Side-chain replacements in a minibinder against a Calocera decarboxylase domain

The target was an oxo-4-hydroxy-4-carboxy-5-ureidoimidazoline decarboxylase domain-containing protein from the fungus Calocera.

Target sequence: MELVFEPSSTIEDSLPSLHAALVANPPKSHADVIDTFAAIVKTLPWQARTPLLTAHPAIGQKKLSALSATEQRSTETVDPVVQEQLIILNGAYEMKFPGLRYVTWVNGRTKAQVAEEMKGMLEVRTVESIDPSIIVPHTPGSPEWVEELDRGAEATMNIAKDRTNKILANS

The site was a largely helical surface mixing nonpolar and charged side chains, spread over target residues 11–37, 51–73 and 156–167. Every structure and binding outcome here was computed, and none came from an assay.

Starting binder, 71 residues: QKKKKTEKEKILKDILEILEKMFEDFFKNDDDYPELKEEYKKIIEEYKKGKYSPVEIIIKLIILFILFSNF

This is the structural model for those sequences.
């Protein structure tokens, strides 16, 4: 079943509040801007938040893949077993959480460590034991699905702040 | 009413200018995220060609910034 929302109209209704926040407390840093946007996003109902964070999984998926490959290309190129495992784990995650993409602040962990984290979250011991035909999805909007949306959104904001801090440190 | 429409247009213009300045400041320094920069350029070029309304580009830039961690 597909829910059809008009997220642009709901976000459009929030634009005067966004404007007022930016005028009242002009951001002094990129982190301030991220915090302002995060605060507005948190006031939206999940139906409006979902397209903001998941409507670009296709674009973000391409850019996530390219950005992840750039990170790995600079330091790690080599374990095709782990790369294949991550592809399967991402597929299982997206079946369990329709419309979401797994986002985690890697913070120095290897791809193999991320794969182990995903196995734990998916409650599987091995990638080979994953049976897509028996994955029971959490319905979008259900408590479990919204909890995962919120975890992913928080991880996304933390990653954005970390990258902003790294860019400022290199200036 | 004409006055209400003009105020809405000013709000949208101000928000867009803040977002554009933020992204341009972000890319002033050396950075290792060329894919984010390319996506920003693409959105701006499409807006200049008339593909997006002011509301649409604001939403796209907000989404791009929220998903910055993914570029």
């Amino acid at each position: 079943m597909e829910l059809v929302f008009e997220p642009s109209s709901t976000i459009e209704d929030s634009l005067p509040s966004l404007h007022a926040a930016l005028v009242a407390n002009p951001p002094k840093s990129h982190a301030d801007v991220i915090d302002t946007f995060a605060a507005i996003v948190k006031t939206l109902p999940w139906q409006a938040r979902t397209p903001l964070l998941t409507a670009h999984p296709a674009i973000g998926q391409k850019k996530l893949s390219a950005l992840s490959a750039t990170e790995q290309r600079s330091t790690e190129t080599v374990d095709p077993v782990v790369q294949e495992q991550l592809i399967i784990l991402n597929g299982a995650y997206e079946m369990k959480f329709p419309g979401l993409r797994y986002v985690t602040w890697v913070n120095g962990r290897t791809k193999a460590q991320v794969a182990e984290e995903m196995k734990g979250m998916l409650e599987v011991r091995t990638v080979e034991s994953i049976d897509p035909s028996i994955i029971v999805p959490h319905t979008p909007g259900s408590p479990e699905w919204v909890e995962e949306l919120d975890r992913g959104a928080e991880a996304t904001m933390n990653i954005a702040k970390d990258r902003t801090n790294k860019i400022l440190a290199n200036s | 009413q004409k006055k209400k429409k003009t105020e809405k247009e000013k709000i949208l213009k101000d928000i867009l200018e803040i977002l554009e300045k933020m992204f341009e400041d972000f890319f002033k320094n050396d950075d290792d995220y060329p894919e984010l920069k390319e996506e920003y350029k693409k959105i701006i070029e499409e807006y200049k060609k008339g593909k997006y309304s002011p509301v649409e580009i604001i939403i796209k830039l907000i989404i791009l910034f929220i998903l910055f961690s993914n570029f």

The first mutant was M22V, in binder helix 1. Met22 had no assignable contacts, because the starting design could not be placed reliably on the target. Predicted affinity rose sharply, and this became the best design so far. Val22 rested on the target's Pro27 and Val33. A short, branched side chain probably suited this nonpolar patch better than a long, flexible one.

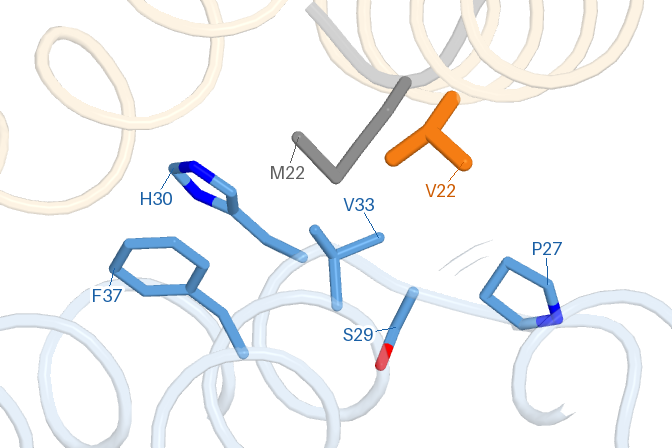
M22V near target Pro27 and Val33, with the old side chain gray, the new one orange and target residues blue. Here and below, any dashes link polar atoms that lie close in one sampled model; only those that persist from model to model count as bonds in the text.

Next came N29K+I63F. Loop residue Asn29 had no stable partner, while Ile63 in helix 3 touched target Leu52. The predicted effect was favorable for binding, and both replacements were kept. The binder shifted, and Phe63 reached the target's Phe5, Phe37, Pro51 and Leu52, which binder Ile66 now also met. Lys29 found no partner, so the ring's wider nonpolar coverage was the likelier cause, though it was not tested alone.

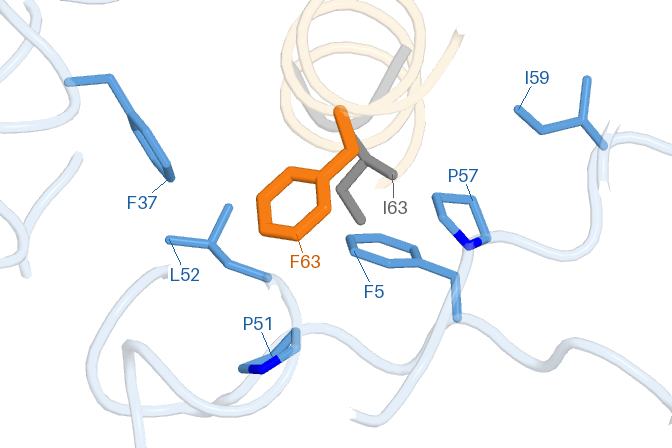
I63F with target Phe5, Phe37, Pro51 and Leu52.

In E35A+F68L, Glu35 of helix 2 had no lasting contact, and loop residue Phe68 had a backbone hydrogen bond to target Arg163. Computed for this pair: weaker binding, so it was dropped. Ala35 stayed unengaged. Leu68 kept the bond and lay against target His30, Ala160 and Arg163, but binder Ile66 left target Ile34 and Leu52. That loss may have outweighed the gains.

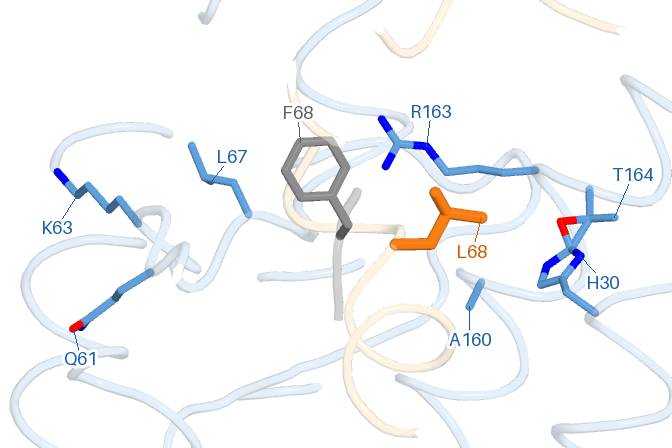
F68L with target His30, Ala160 and Arg163.

N70Q lengthened a loop residue that grazed target Arg163. Predicted affinity held about steady, and Asn70 was retained. Gln70 brushed target Ser68, and binder Phe71 met target Leu64. Either amide seemed too peripheral to matter much.

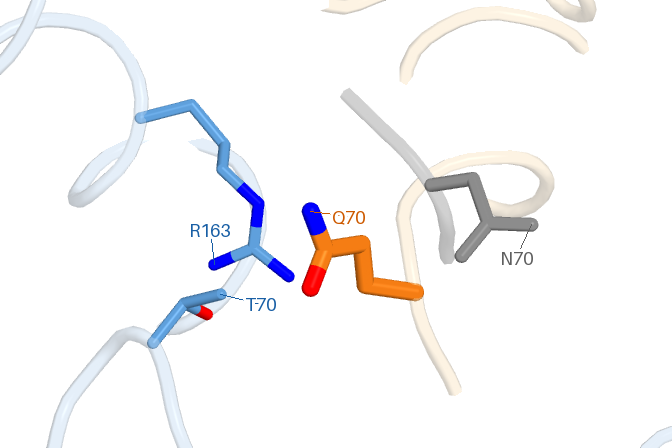
N70Q near target Thr70 and Arg163, with the old binder laid onto the new pose.

K8R+L64Y+F65Y altered Lys8 in helix 1, which formed a salt bridge with target Glu12, and two helix 3 residues. Leu64 skimmed target Ile59, and Phe65 skimmed target His30, Ala160 and Arg163. The modelled effect was strongly unfavorable for binding, and the mutant was discarded. Tyr64 settled on Ile59, but Arg8 and Tyr65 held no partner. Binder Phe63 and Ile66 lost target Pro51 and Leu52, respectively, suggesting that helix 3 had been unseated.

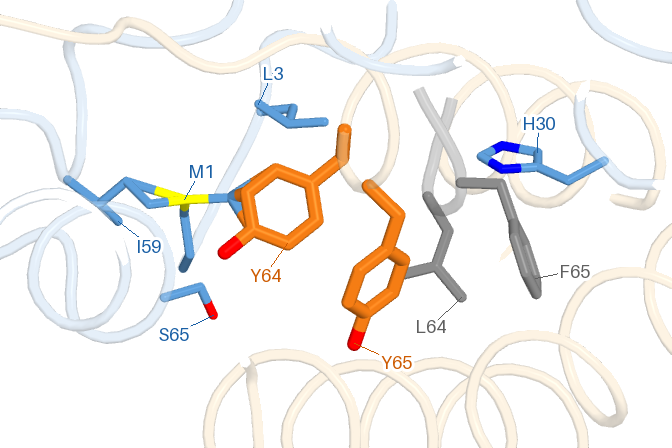
L64Y+F65Y with target His30, Ile59 and Ser65.

Y52I replaced a loop tyrosine with no persistent target contact. Computed for Y52I: essentially unaltered binding, and Tyr52 stayed. Isoleucine also went unpartnered, which probably explained the indifference.

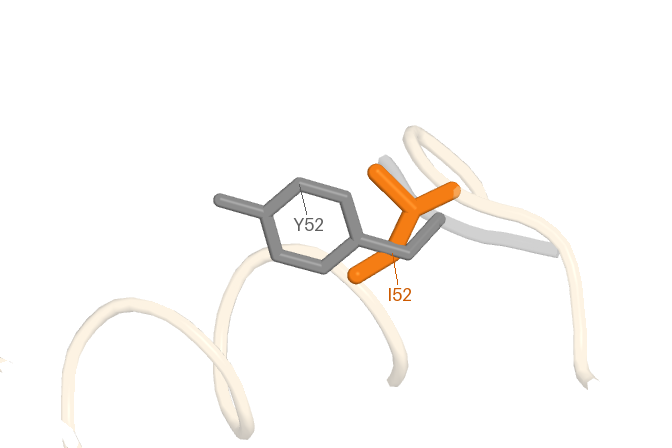
Y52I, with no target residue near enough to draw.

L12H+F26Y+F68L changed Leu12 and Phe26 in helix 1, which lay on target Leu15 and His30 respectively, and Phe68, whose backbone bonded to target Arg163. Predicted affinity fell, and none was kept. His12 and Tyr26 preserved their contacts, with His12 adding target Glu12, but Leu68 disengaged. Binder Phe63 lost target Phe37, and Ile66 again lost target Ile34 and Leu52, a plausible source of the decline.

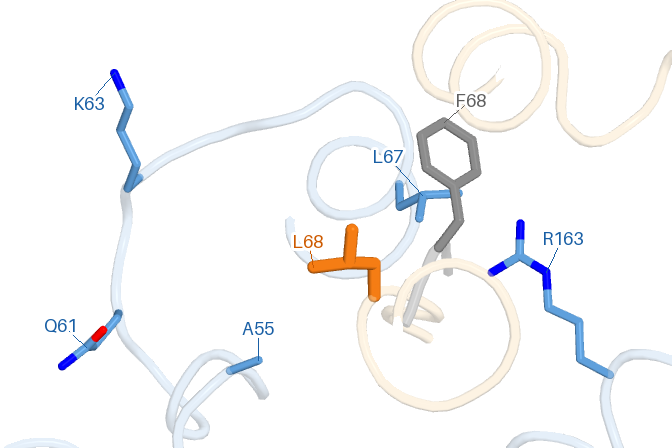
F68L with target Gln61, Lys63 and Arg163.

K8P+E35Q replaced Lys8, the salt-bridge partner of target Glu12, and the unengaged Glu35. The predicted effect was highly unfavorable for binding, and the pair was rejected. No dependable placement emerged, leaving no contacts to interpret. Proline lacks a backbone amide hydrogen and may have distorted helix 1.

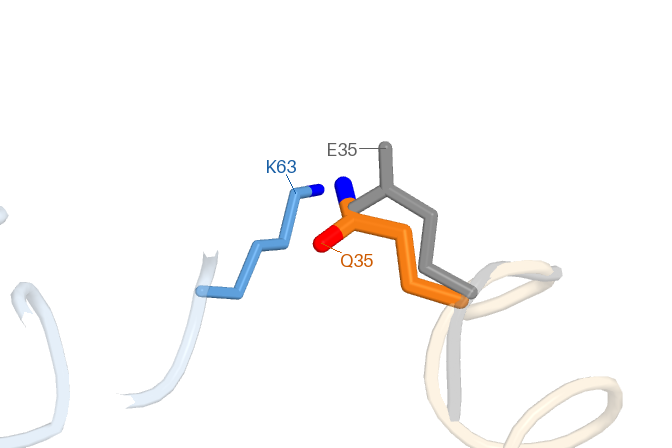
E35Q near target Lys63, with the mutant laid onto the earlier design's pose.

K8S+I18Y+F26H changed three helix 1 residues: Lys8, paired with target Glu12; Ile18, against target Leu22 and Pro27; and Phe26, against target His30. Computed for the trio: much weaker binding, so it was set aside. The binder lay differently, with Ser8 hydrogen-bonded to the backbone of target Pro27, Tyr18 on target Leu168 and Ser171, and His26 free. The altered helix face apparently no longer matched its original patch.

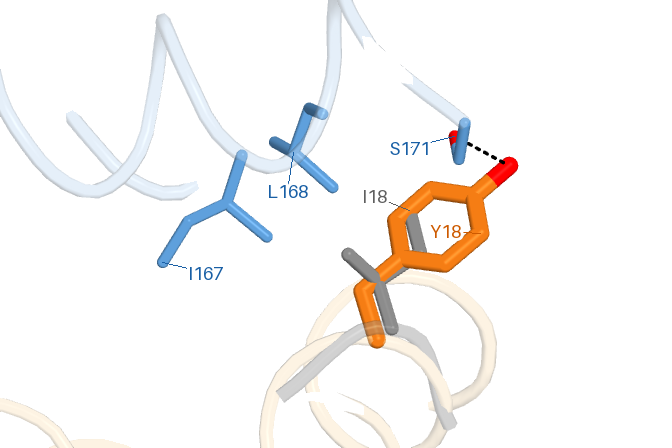
I18Y with target Leu168 and Ser171, with the old binder laid onto the new pose.

D14E extended Asp14 in helix 1, which leaned on target His19 and hydrogen-bonded to it. Predicted affinity scarcely moved, and Asp14 remained. Glu14 kept the bond without the snug contact, so either carboxylate seemed adequate.

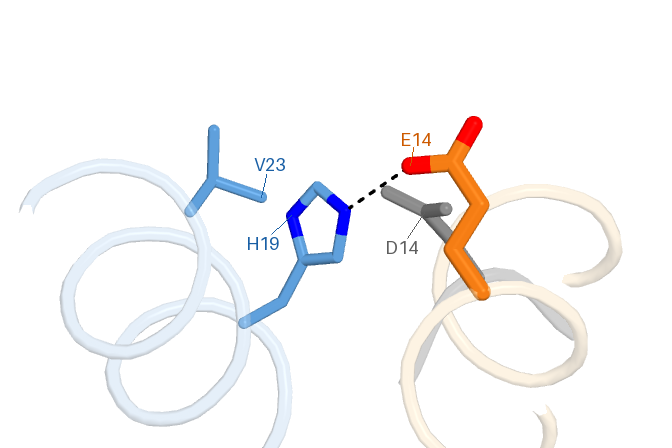
D14E with target His19 and Val23.

In L12V+F63Q+F71L, Leu12 had touched target Leu15, Phe63 had covered the cluster around target Phe37 and Leu52, and terminal Phe71 had grazed target Arg163. The predicted effect was very unfavorable for binding, and all three were abandoned. Leu71 gained a backbone hydrogen bond to Arg163, but Val12 hardly reached Leu15, and Gln63 retained only Leu52. A polar amide was probably a poor substitute for the ring.

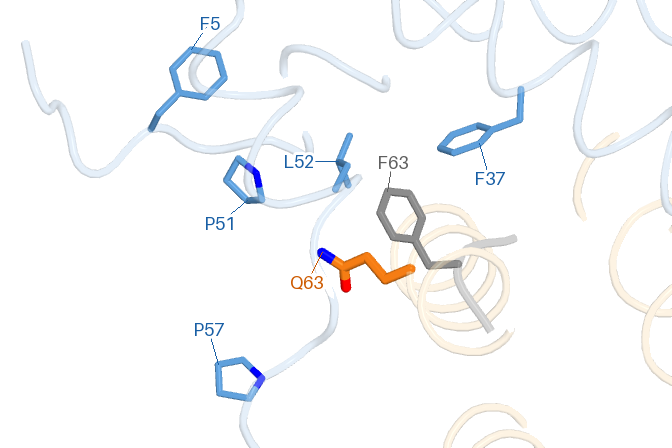
F63Q with target Phe5, Phe37, Pro51 and Leu52.

F26L+I59W changed Phe26, on target His30, and Ile59 in helix 3, on target Phe5, Pro7 and Ile11. Computed for this mutant: weaker binding, and it was not pursued. Leu26 added target Ile167, while Trp59 met target Ile11, Leu15, Val41 and Leu44. However, binder Ile18 and Val22 left target Pro27, and Leu19 left target Val33. The bulky indole may have levered helix 1 off that patch.

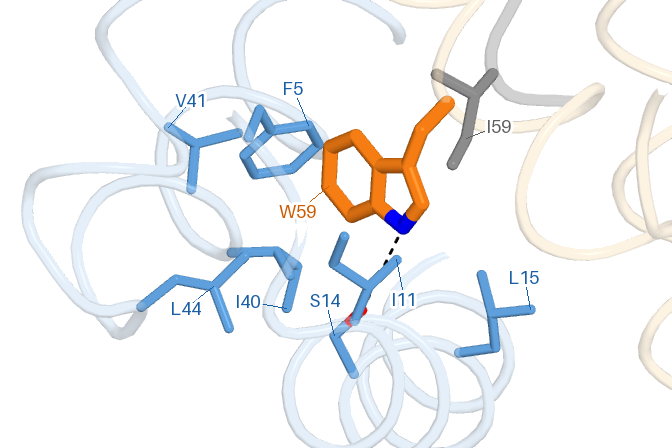
I59W with target Ile11, Leu15, Val41 and Leu44.

F65H+F68L+N70E altered Phe65, loosely against target His30, Ala160 and Arg163, along with Phe68 and Asn70, which respectively bonded to and grazed that arginine. Predicted affinity fell steeply, and the best design so far stood. His65 hydrogen-bonded to His30, but Leu68 only brushed target Thr164, and Glu70 had no partner. The new bond seemingly could not offset losing the one to Arg163, plus Phe63's contact with target Pro51 and Ile66's with target Ile34.

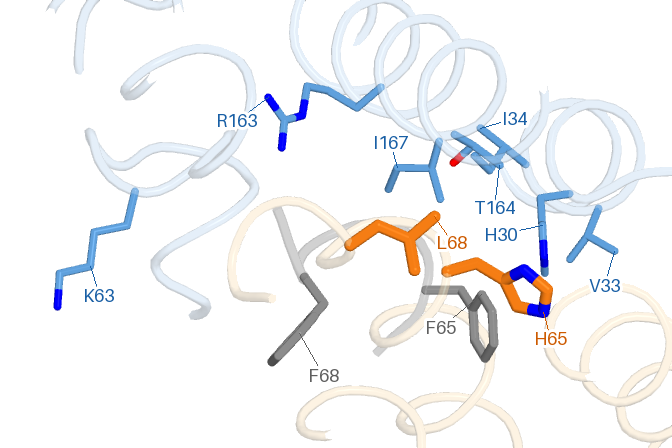
F65H+F68L with target His30, Arg163 and Thr164.

E39K+F63I+L67S replaced Glu39 in helix 2, just within reach of target Gln61; Phe63, in its nonpolar cluster; and Leu67 in helix 3, lightly touching target Leu52, Ala55, Pro57 and Thr156. The modelled effect was unfavorable for binding, and the set was dropped. Only glancing contacts remained: Lys39 with target Ile59, Ile63 with target Leu52 and Ala55, and Ser67 with target Ala55 and His56. The smaller helix 3 side chains probably left the cluster underfilled.

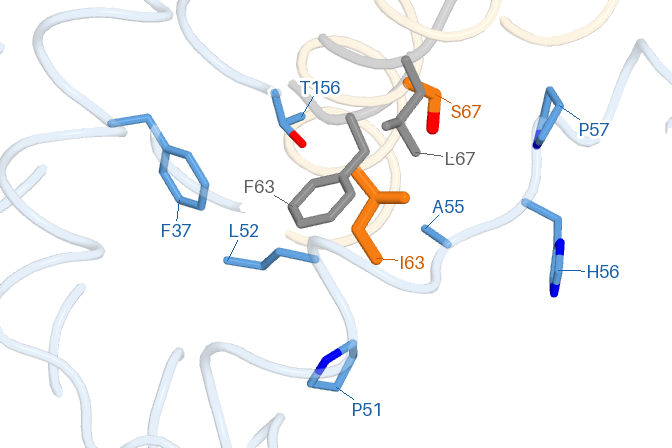
F63I+L67S with target Phe37, Leu52, Ala55 and His56.

E39D+F63A+I66V shortened Glu39, near target Gln61; Phe63, in the same cluster; and Ile66 in helix 3, which lay among target Ile34, Phe37, Leu52 and Met157. Computed for these replacements: far weaker binding, and none was adopted. Asp39 skimmed target Ile59, Ala63 lost steady contact, and Val66 merely grazed target Thr156 and Ala160. Trimming two neighboring nonpolar side chains likely hollowed out the interface.

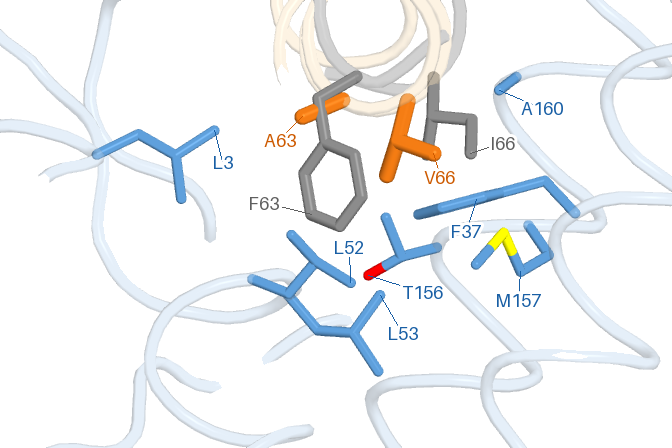
F63A+I66V with target Phe37, Leu52, Thr156 and Ala160.

K13E+V55A+S69P changed the unengaged Lys13 in helix 1; Val55 in helix 3, on target Glu12 and Leu15; and loop residue Ser69, faintly touching target Arg163 and Ile167. Predicted affinity rose, and all three were kept. Glu13 stayed free, Ala55 retained Glu12, and Pro69 met target Gln61. Binder Ile59 and Phe63 gained target Glu12 and Ile11, respectively. Alanine may have let helix 3 settle closer, or proline may have stiffened the tail, but neither was isolated. Lys8 lost its salt bridge, which therefore appeared dispensable.

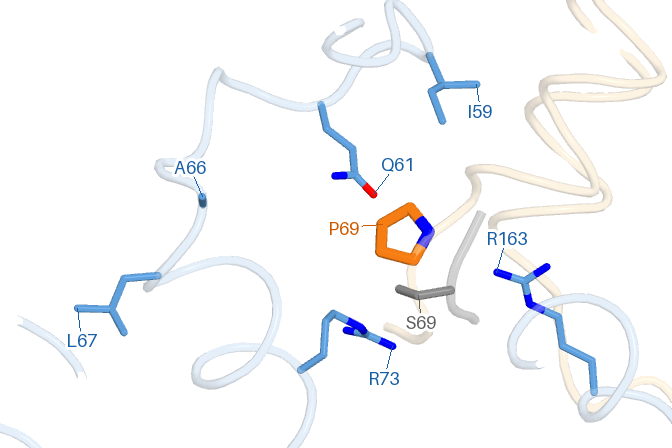
S69P with target Ile59, Gln61 and Arg163.

That mutant was the best overall. It carried M22V+N29K+I63F+K13E+V55A+S69P, had a confidently modelled interface, and was predicted to bind far better than the start.

Final sequence: QKKKKTEKEKILEDILEILEKVFEDFFKKDDDYPELKEEYKKIIEEYKKGKYSPAEIIIKLIFLFILFPNF

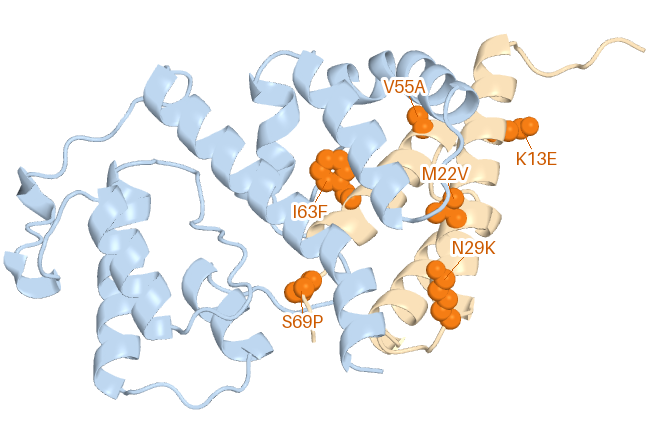
The final complex, with the target pale blue, the binder pale orange and side chains differing from the start as orange spheres.

For this target, the predictions favored two closely fitted nonpolar helix faces. In helix 1, that meant compact Val22 against target Pro27 and Val33, supported by binder Ile18 and Leu19, with Phe26 on target His30. In helix 3, it meant an aromatic ring at 63 and isoleucine at 66, covering target Phe37 and Leu52. At the edges, either acid at binder position 14 served target His19, and the final design held target Arg163 through backbone hydrogen bonds involving binder Tyr33, Phe65 and Phe68. Binder positions 52 and 70 each tolerated the one replacement tested alone.

The predictions disfavored mutants with a smaller or polar residue at 63, tryptophan at 59, leucine at 68 or any tested replacement at 8, although each came with other changes. New contacts generally brought no predicted gain when the nonpolar contacts of binder residues 22, 63 or 66 were lost in exchange.